A nanobody against an antibiotic biosynthesis monooxygenase, one substitution at a time

Phe80 is the residue to look at first on this target. It sits in a loop, a large aromatic side chain among neighbours that are mostly greasy or charged. Leu77, Leu88, Leu93 and Val94 supply the grease. Glu73, Asp74, Asp85 and Asp90 supply negative charge, with Arg91 as a positive exception. A binder here has to cover the oily patches while staying on good terms with the acids around them.

The target is an antibiotic biosynthesis monooxygenase from Streptosporangiales, and the sequence used may be only one domain of it. The binder is a nanobody, a single antibody domain that makes most of its contacts through three loops, CDR1, CDR2 and CDR3. Residues in both proteins are numbered sequentially along the chain shown, not by an antibody scheme.

Target sequence: MAATLMRIWRGWTRRSDADAYETYLLRTGLVGYTGVEGNRGVHMTRRDVGDNTEFCLVSLWDSWGAVRSFAGEDPALAVFYPEDDRFLVDRELVVSHYTIFDST

Starting nanobody: EVQLVESGGGVVQPGGSLRLSCAASGSIEDAYILAWYRQAPGKQRELVALISSDDITYSADSVKGRFTISRVNAKDTVYLQMNSLRPEDTALYYCYMITYEDGKRRYYWGQGTLVTVSS

Predicted starting complex, target first:
Amino acid sequence: MAATLMRIWRGWTRRSDADAYETYLLRTGLVGYTGVEGNRGVHMTRRDVGDNTEFCLVSLWDSWGAVRSFAGEDPALAVFYPEDDRFLVDRELVVSHYTIFDST
Amino acid sequence: EVQLVESGGGVVQPGGSLRLSCAASGSIEDAYILAWYRQAPGKQRELVALISSDDITYSADSVKGRFTISRVNAKDTVYLQMNSLRPEDTALYYCYMITYEDGKRRYYWGQGTLVTVSS
Repeated sequence: MAATLMRIWRGWTRRSDADAYETYLLRTGLVGYTGVEGNRGVHMTRRDVGDNTEFCLVSLWDSWGAVRSFAGEDPALAVFYPEDDRFLVDRELVVSHYTIFDST
Repeated sequence: EVQLVESGGGVVQPGGSLRLSCAASGSIEDAYILAWYRQAPGKQRELVALISSDDITYSADSVKGRFTISRVNAKDTVYLQMNSLRPEDTALYYCYMITYEDGKRRYYWGQGTLVTVSS
């Protein structure tokens, strides 16, 4: 099925922790996305911003039902794991969703 | 199982202040999200404010600068300080908590406390 929704989350680490956080995301965070029925992929990206590294996770979903399976009853809330507190110096608590009206 | 009980609602005039409390029956220290939601008559429930386990906060644009979420882990209580209240803030206010218990997310709602702002 084609994705109908895009979900965007951002978080920030110190630059010195960025490589460790990237490894953590690939080993634990990625499974959280791809293990959910109706997830159509995730793009995990980063860039340095001053003394920090900004991570931007863009995930694609078939339906709001699929997003709620991942995020819980209020899909606007970000999903966190206990280890995030060790890495993140800042993070979005409320995330953005976009309806995909066309893709190529 | 955790229970959440809200208090502090009431009737106030526009421009007034209220402080809502949400007492938890268990520890809130490990809750990774604590929140206040509200539901006005005939409207869908909406997010008002959040606080994370590391004390990062969020407030909805409609209340930003006027409402402040906080928590006191020693009292297992989360608060909503509401200042400069407006008639459109009239709603039933709910406390909400997300925890990890036994490797699973658990979600808890309070029963709500009514805030009425009348001119």

Everything below, structures and binding effects alike, comes from computation; nothing was measured in a laboratory.

In the starting model, the binder's Tyr32 (CDR1) lies against target Phe80. Leu50, Ser52, Ile56 and Tyr58 (CDR2) gather around Leu93, while Ser53 hydrogen-bonds to Asp85 and Asp54 pairs with Arg91. From CDR3, Tyr96 covers Leu77, Tyr100 reaches Tyr81 and Pro82, and Tyr107 rests on Gly72. Framework residues Tyr37 and Trp109 hydrogen-bond to Asp74 and Glu73. Each trial changes the best design so far, and a substitution is kept only if the prediction improves.

The first trial is Y100G, in CDR3. Tyr100 packs against the target's Tyr81 and Pro82, and its side chain hydrogen-bonds to the backbone of Phe80. What does Y100G do to the interaction with the target?

Prediction: it loosens the interaction, and Tyr100 stays. The model no longer places this part of the interface reliably, so no new contacts can be read. The likely reason is simple: glycine has no side chain to replace the ring or its hydroxyl.

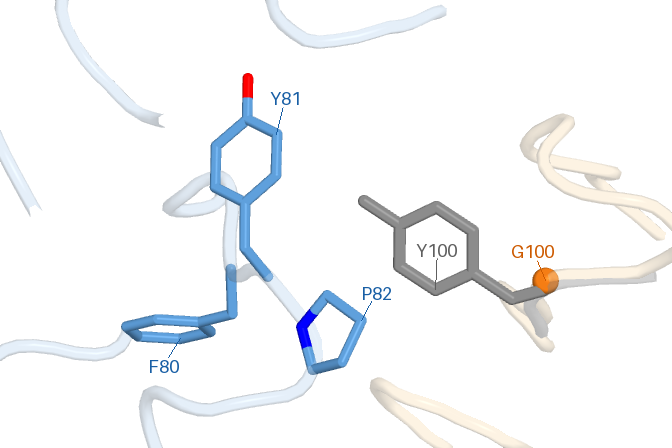
Y100G in close-up, with the old side chain in gray, the new residue in orange and the target's Phe80, Tyr81 and Pro82 in blue. In every panel, a dashed line is a polar contact in that particular model; the text counts only contacts that most of the models share.

Next comes Y107L, near the end of CDR3, where Tyr107 packs on target Gly72. Would one anticipate the Y107L variant to bind the target less well than the best design so far?

Prediction: yes, much weaker binding is anticipated, and Tyr107 is retained. Again the variant has no trustworthy placement, so its contacts are unknown. Leucine is greasy but lacks both the aromatic ring and the polar hydroxyl of tyrosine, which may be what is missed.

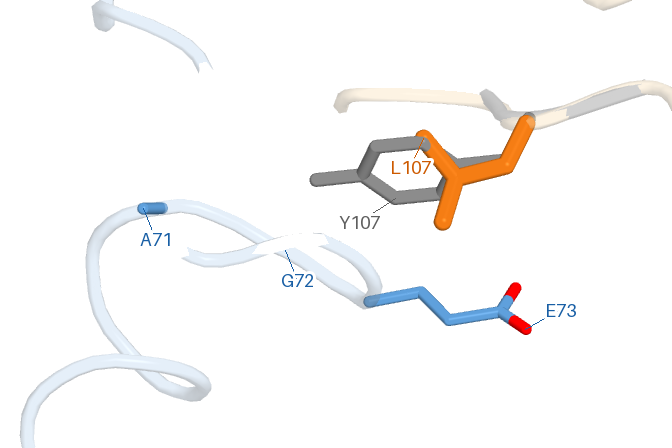
Y107L, laid onto the earlier design's pose, with the target's Ala71, Gly72 and Glu73.

The third trial is D55G, in CDR2. Asp55 has no steady contact with the target. Is D55G expected to increase the affinity of the binder for the target?

Prediction: yes, an increase is expected, and D55G is carried forward. Gly55 makes no steady contact either, so the contacts do not explain the gain. One possibility is that removing a negative charge suits a surface this rich in acids.

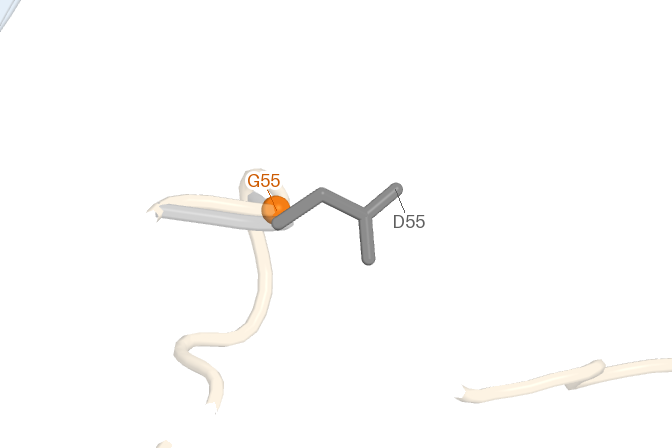
D55G in CDR2, with no target residue close enough to be drawn.

With Gly55 in place, the next trial is S52I, also in CDR2. Ser52 is a small polar residue packed on target Leu93. How would one characterise the effect of S52I on binding to the target?

Prediction: unfavourable; binding suffers, and Ser52 stays. The modelled position of the variant is too uncertain to list contacts. Isoleucine should like a leucine neighbour, so greasiness alone is evidently not enough; its extra bulk may be hard to accommodate here.

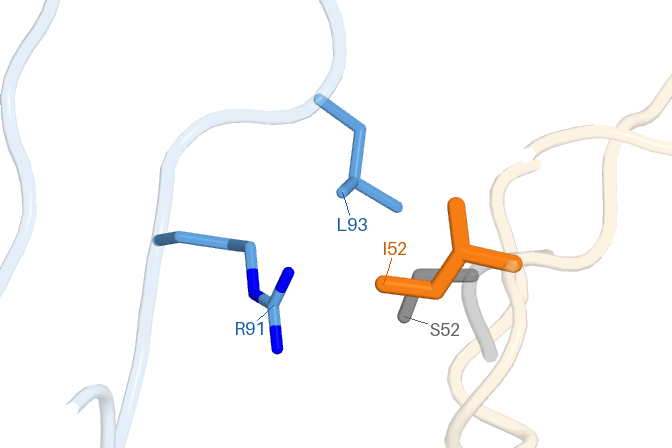
S52I in CDR2, with the target's Arg91 and Leu93.

Trial five moves to CDR1 with I33H. Ile33 only grazes target Phe80. What does I33H do to the interaction?

Prediction: it tightens the interaction, and I33H joins D55G in the best design so far. His33 now packs on Leu77 and Phe80, and its side chain hydrogen-bonds to the backbone of Ala78. A plausible reading is that histidine is both flat and polar, so it can cover the greasy residues and still satisfy a polar backbone group.

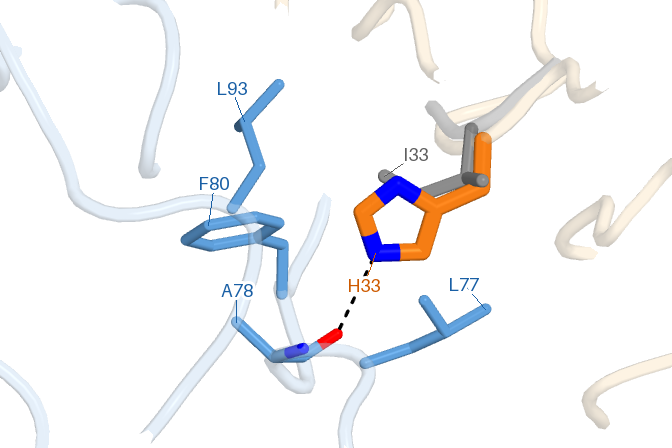
I33H in CDR1, with the target's Leu77, Ala78, Phe80 and Leu93.

Next is D54K, in CDR2. Asp54 is in a mixed position: it forms a salt bridge with target Arg91 but also sits near Asp85, which carries the same charge. Would one anticipate the D54K variant to bind less well than the best design so far?

Prediction: no, comparable binding is anticipated, so Asp54 is kept. Lys54 packs on Asp85 and the salt bridge with Arg91 is gone; elsewhere, Tyr100 hydrogen-bonds to the backbone of Phe80. Reversing the charge probably swaps one favourable pairing for another, leaving little net change.

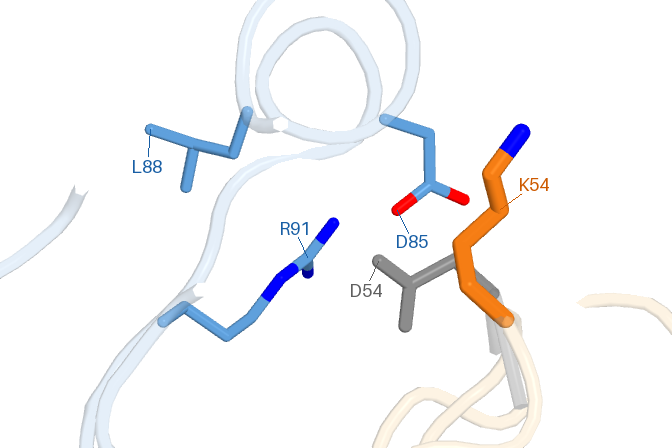
D54K in CDR2, with the target's Asp85, Leu88 and Arg91.

The seventh trial is Y58M, at the far end of CDR2, where Tyr58 packs on target Val94. Is Y58M expected to increase the affinity of the binder for the target?

Prediction: no; a large decrease is expected, and Tyr58 remains. Met58 still packs on Val94, so the listed contacts do not account for the drop. Methionine is greasy and flexible but not aromatic, and the loss of the ring is a reasonable suspect.

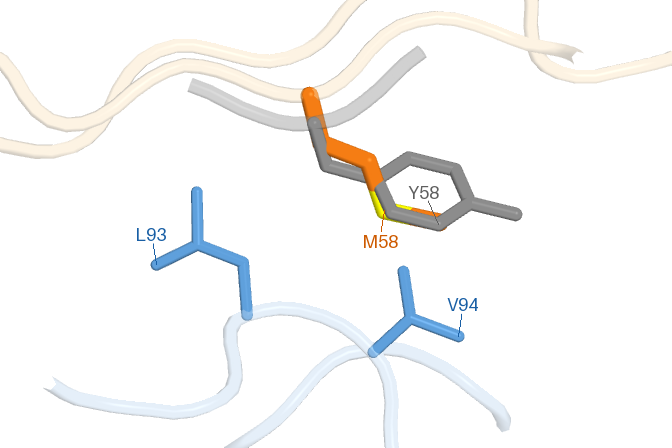
Y58M in CDR2, with the target's Leu93 and Val94.

Trial eight returns to CDR1 with H33V. The histidine introduced earlier packs on Leu77 and Phe80 and hydrogen-bonds to the backbone of Ala78. How would one characterise the effect of H33V on binding?

Prediction: strongly unfavourable; binding suffers badly, and His33 is kept. Val33 has only a slight touch on Leu77, and the hydrogen bond is lost. Valine is small and has no polar group, so it probably cannot do either of histidine's jobs.

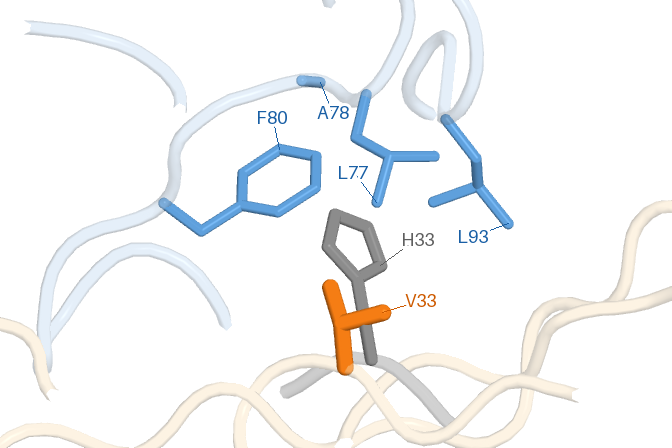
H33V in CDR1, with the target's Leu77, Ala78, Phe80 and Leu93.

S52Y revisits the small serine that packs on target Leu93, this time offering an aromatic ring with a hydroxyl. What does S52Y do to the interaction?

Prediction: it loosens the interaction severely, and Ser52 stays. The model cannot settle on a reliable arrangement, so there are no new contacts to interpret. Tyrosine and isoleucine differ in chemistry but are both much bigger than serine, which points again to limited room.

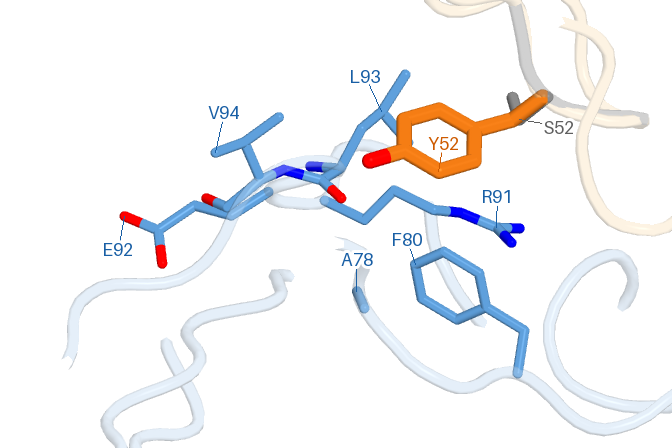
S52Y, laid onto the earlier design's pose, with the target's Ala78, Phe80, Arg91, Glu92, Leu93 and Val94.

Trial ten is Y58R. Tyr58 packs on target Val94, and arginine would bring length and positive charge to the same spot. Would one anticipate the Y58R variant to bind less well than the best design so far?

Prediction: yes, weaker binding is anticipated, and Tyr58 is retained. Arg58 packs on both Leu93 and Val94, so touching more of the target does not rescue it. Like methionine, arginine lacks an aromatic ring, and its charge is a poor match for two greasy neighbours.

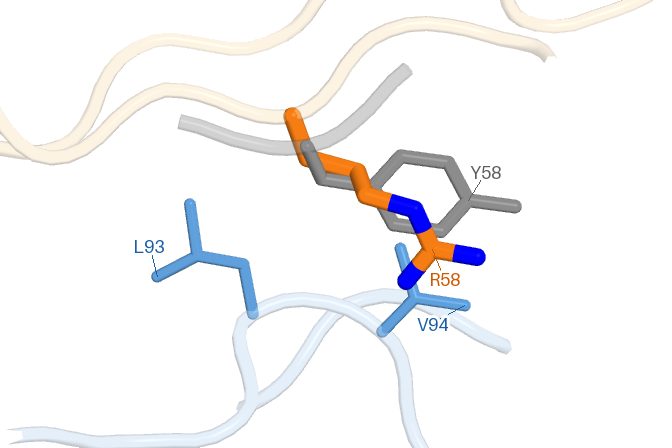
Y58R in CDR2, with the target's Leu93 and Val94.

The next trial is R106Y, in CDR3. Arg106 makes no steady contact with the target. Is R106Y expected to increase the affinity of the binder for the target?

Prediction: yes, an increase is expected, and R106Y is carried forward alongside D55G and I33H. Tyr106 has no steady target contact either. The contacts leave this gain unexplained; any benefit must be indirect.

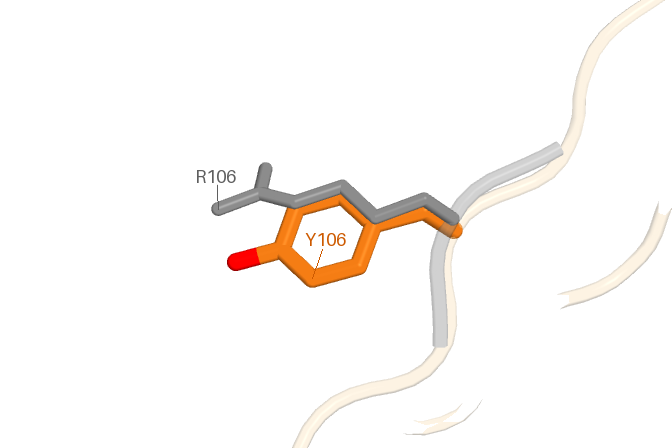
R106Y in CDR3, with no target residue close enough to be drawn.

Y32I tests the CDR1 tyrosine that packs on target Phe80. It swaps an aromatic side chain for a smaller, purely greasy one. How would one characterise the effect of Y32I on binding?

Prediction: neutral; binding is essentially unaltered, so Tyr32 stays. Ile32 packs on Phe80 and also Pro82. Elsewhere, Asp54 gains packing on Arg91 while His33 loses its packing on Leu93. Phe80 seems content with a greasy partner here, aromatic or not.

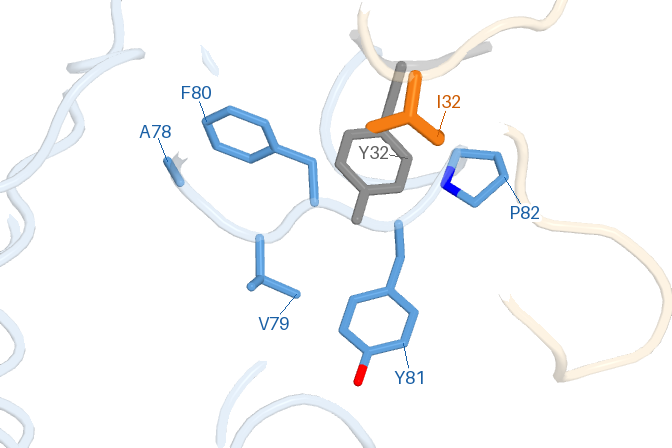
Y32I in CDR1, with the target's Ala78, Val79, Phe80, Tyr81 and Pro82.

Trial thirteen is I98T, in CDR3. Ile98 has only marginal contact with target Leu77. What does I98T do to the interaction?

Prediction: it loosens the interaction severely, and Ile98 is kept. Thr98 has no steady target contact, and His33 no longer packs on Leu93. Threonine is more polar than isoleucine, which may suit this greasy neighbourhood poorly, though so slight a contact hardly explains so large a drop.

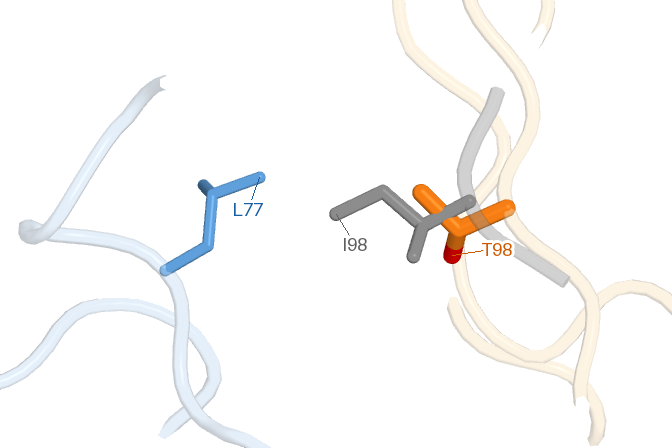
I98T in CDR3, with the target's Leu77.

Y107W returns to the CDR3 tyrosine on target Gly72, now keeping an aromatic side chain but making it larger. Would one anticipate the Y107W variant to bind less well than the best design so far?

Prediction: yes, much weaker binding is anticipated, and Tyr107 remains. Trp107 still packs on Gly72, so the contacts do not reveal the problem. Taken with Y107L, the result suggests that this position depends on tyrosine's particular size and polarity, not on aromaticity alone.

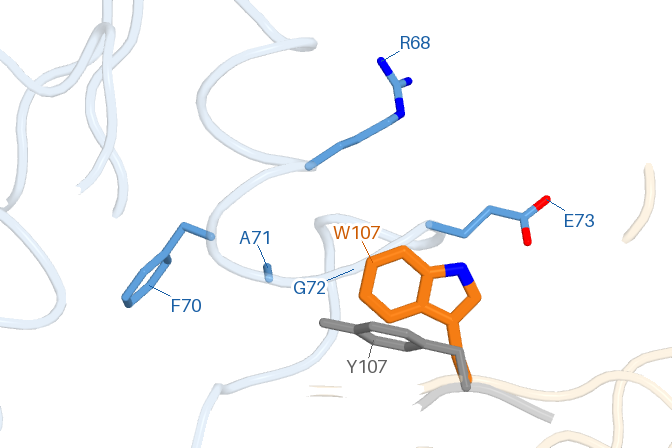
Y107W in CDR3, with the target's Arg68, Phe70, Ala71, Gly72 and Glu73.

Trial fifteen is L50P, at the start of CDR2, where Leu50 packs on target Leu77 and Leu93. Is L50P expected to increase the affinity of the binder for the target?

Prediction: no; a large decrease is expected, and Leu50 stays. Pro50 keeps both contacts, while Leu47 gains packing on Leu77 and Ile56 on Arg91. The contacts therefore offer no explanation. Proline is smaller than leucine and restricts the backbone, so strain within the binder is one possibility.

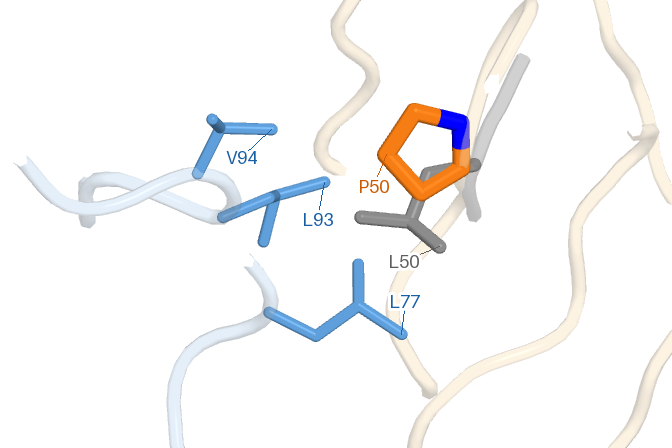
L50P in CDR2, with the target's Leu77, Leu93 and Val94.

S53R replaces the small CDR2 serine that hydrogen-bonds to target Asp85 with a long, positively charged side chain. How would one characterise the effect of S53R on binding?

Prediction: strongly unfavourable; binding suffers badly, and Ser53 is kept. Yet Arg53 forms a salt bridge with Asp85, packs on Pro82 and hydrogen-bonds to that residue's backbone, and Ile56 gains packing on Arg91. The added contacts do not explain the loss; the cost of fitting a much larger side chain may outweigh them.

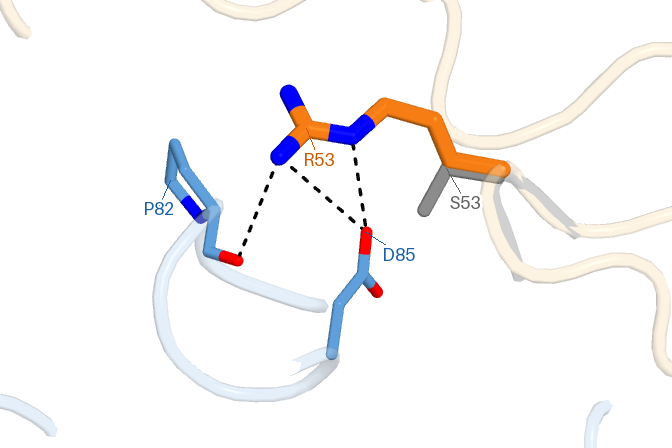
S53R in CDR2, with the target's Pro82 and Asp85.

The overall best is therefore the starting nanobody with D55G/I33H/R106Y, predicted to bind far better than the start.

Final nanobody: EVQLVESGGGVVQPGGSLRLSCAASGSIEDAYHLAWYRQAPGKQRELVALISSDGITYSADSVKGRFTISRVNAKDTVYLQMNSLRPEDTALYYCYMITYEDGKRYYYWGQGTLVTVSS

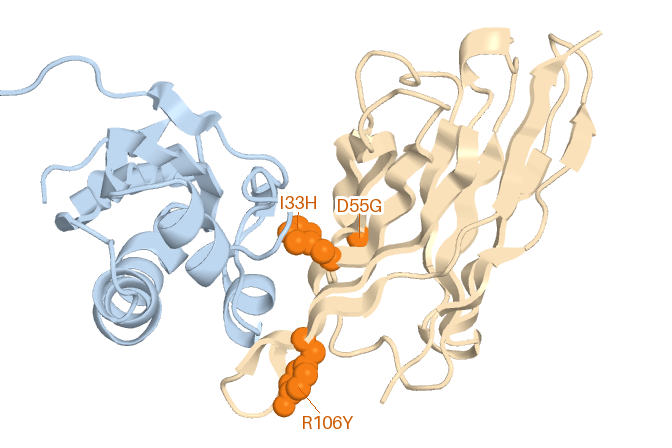
The whole final complex, with the target in pale blue, the binder in pale orange and the side chains that differ from the start as orange spheres.

What does this target want from a binder? Around Leu77, Ala78 and Phe80, the predictions favor a side chain at position 33 that is both flat and polar: histidine does better than isoleucine or valine. Position 32 needs a greasy surface for Phe80, and tyrosine and isoleucine serve about equally. Ile98 is best left greasy, since threonine is predicted to cost a great deal.

Around Leu93 and Val94, the predictions favor leucine at 50, a small serine at 52 and tyrosine at 58. They advise against proline at 50, bulk at 52, and methionine or arginine at 58. Near Asp85, a small serine at 53 is preferred to arginine despite the attraction of opposite charges, while position 54 tolerates either aspartate or lysine.

In CDR3, tyrosine is favored at 100, where glycine leaves a gap beside Tyr81 and Pro82, and at 107, where neither leucine nor tryptophan substitutes well beside Gly72. Tyr37, Tyr96 and Trp109 also contact the target in the final model, at Asp74, Leu77 and Glu73, but they were never varied, so their importance is untested.

Two of the three gains, D55G and R106Y, come from positions without steady target contact, so residues at the edge of an interface deserve testing too. The opposite caution matters as much: Y58R and S53R both add contacts and are still predicted to bind less well. On this target, the predictions favor side chains that fit their place over side chains that simply reach further.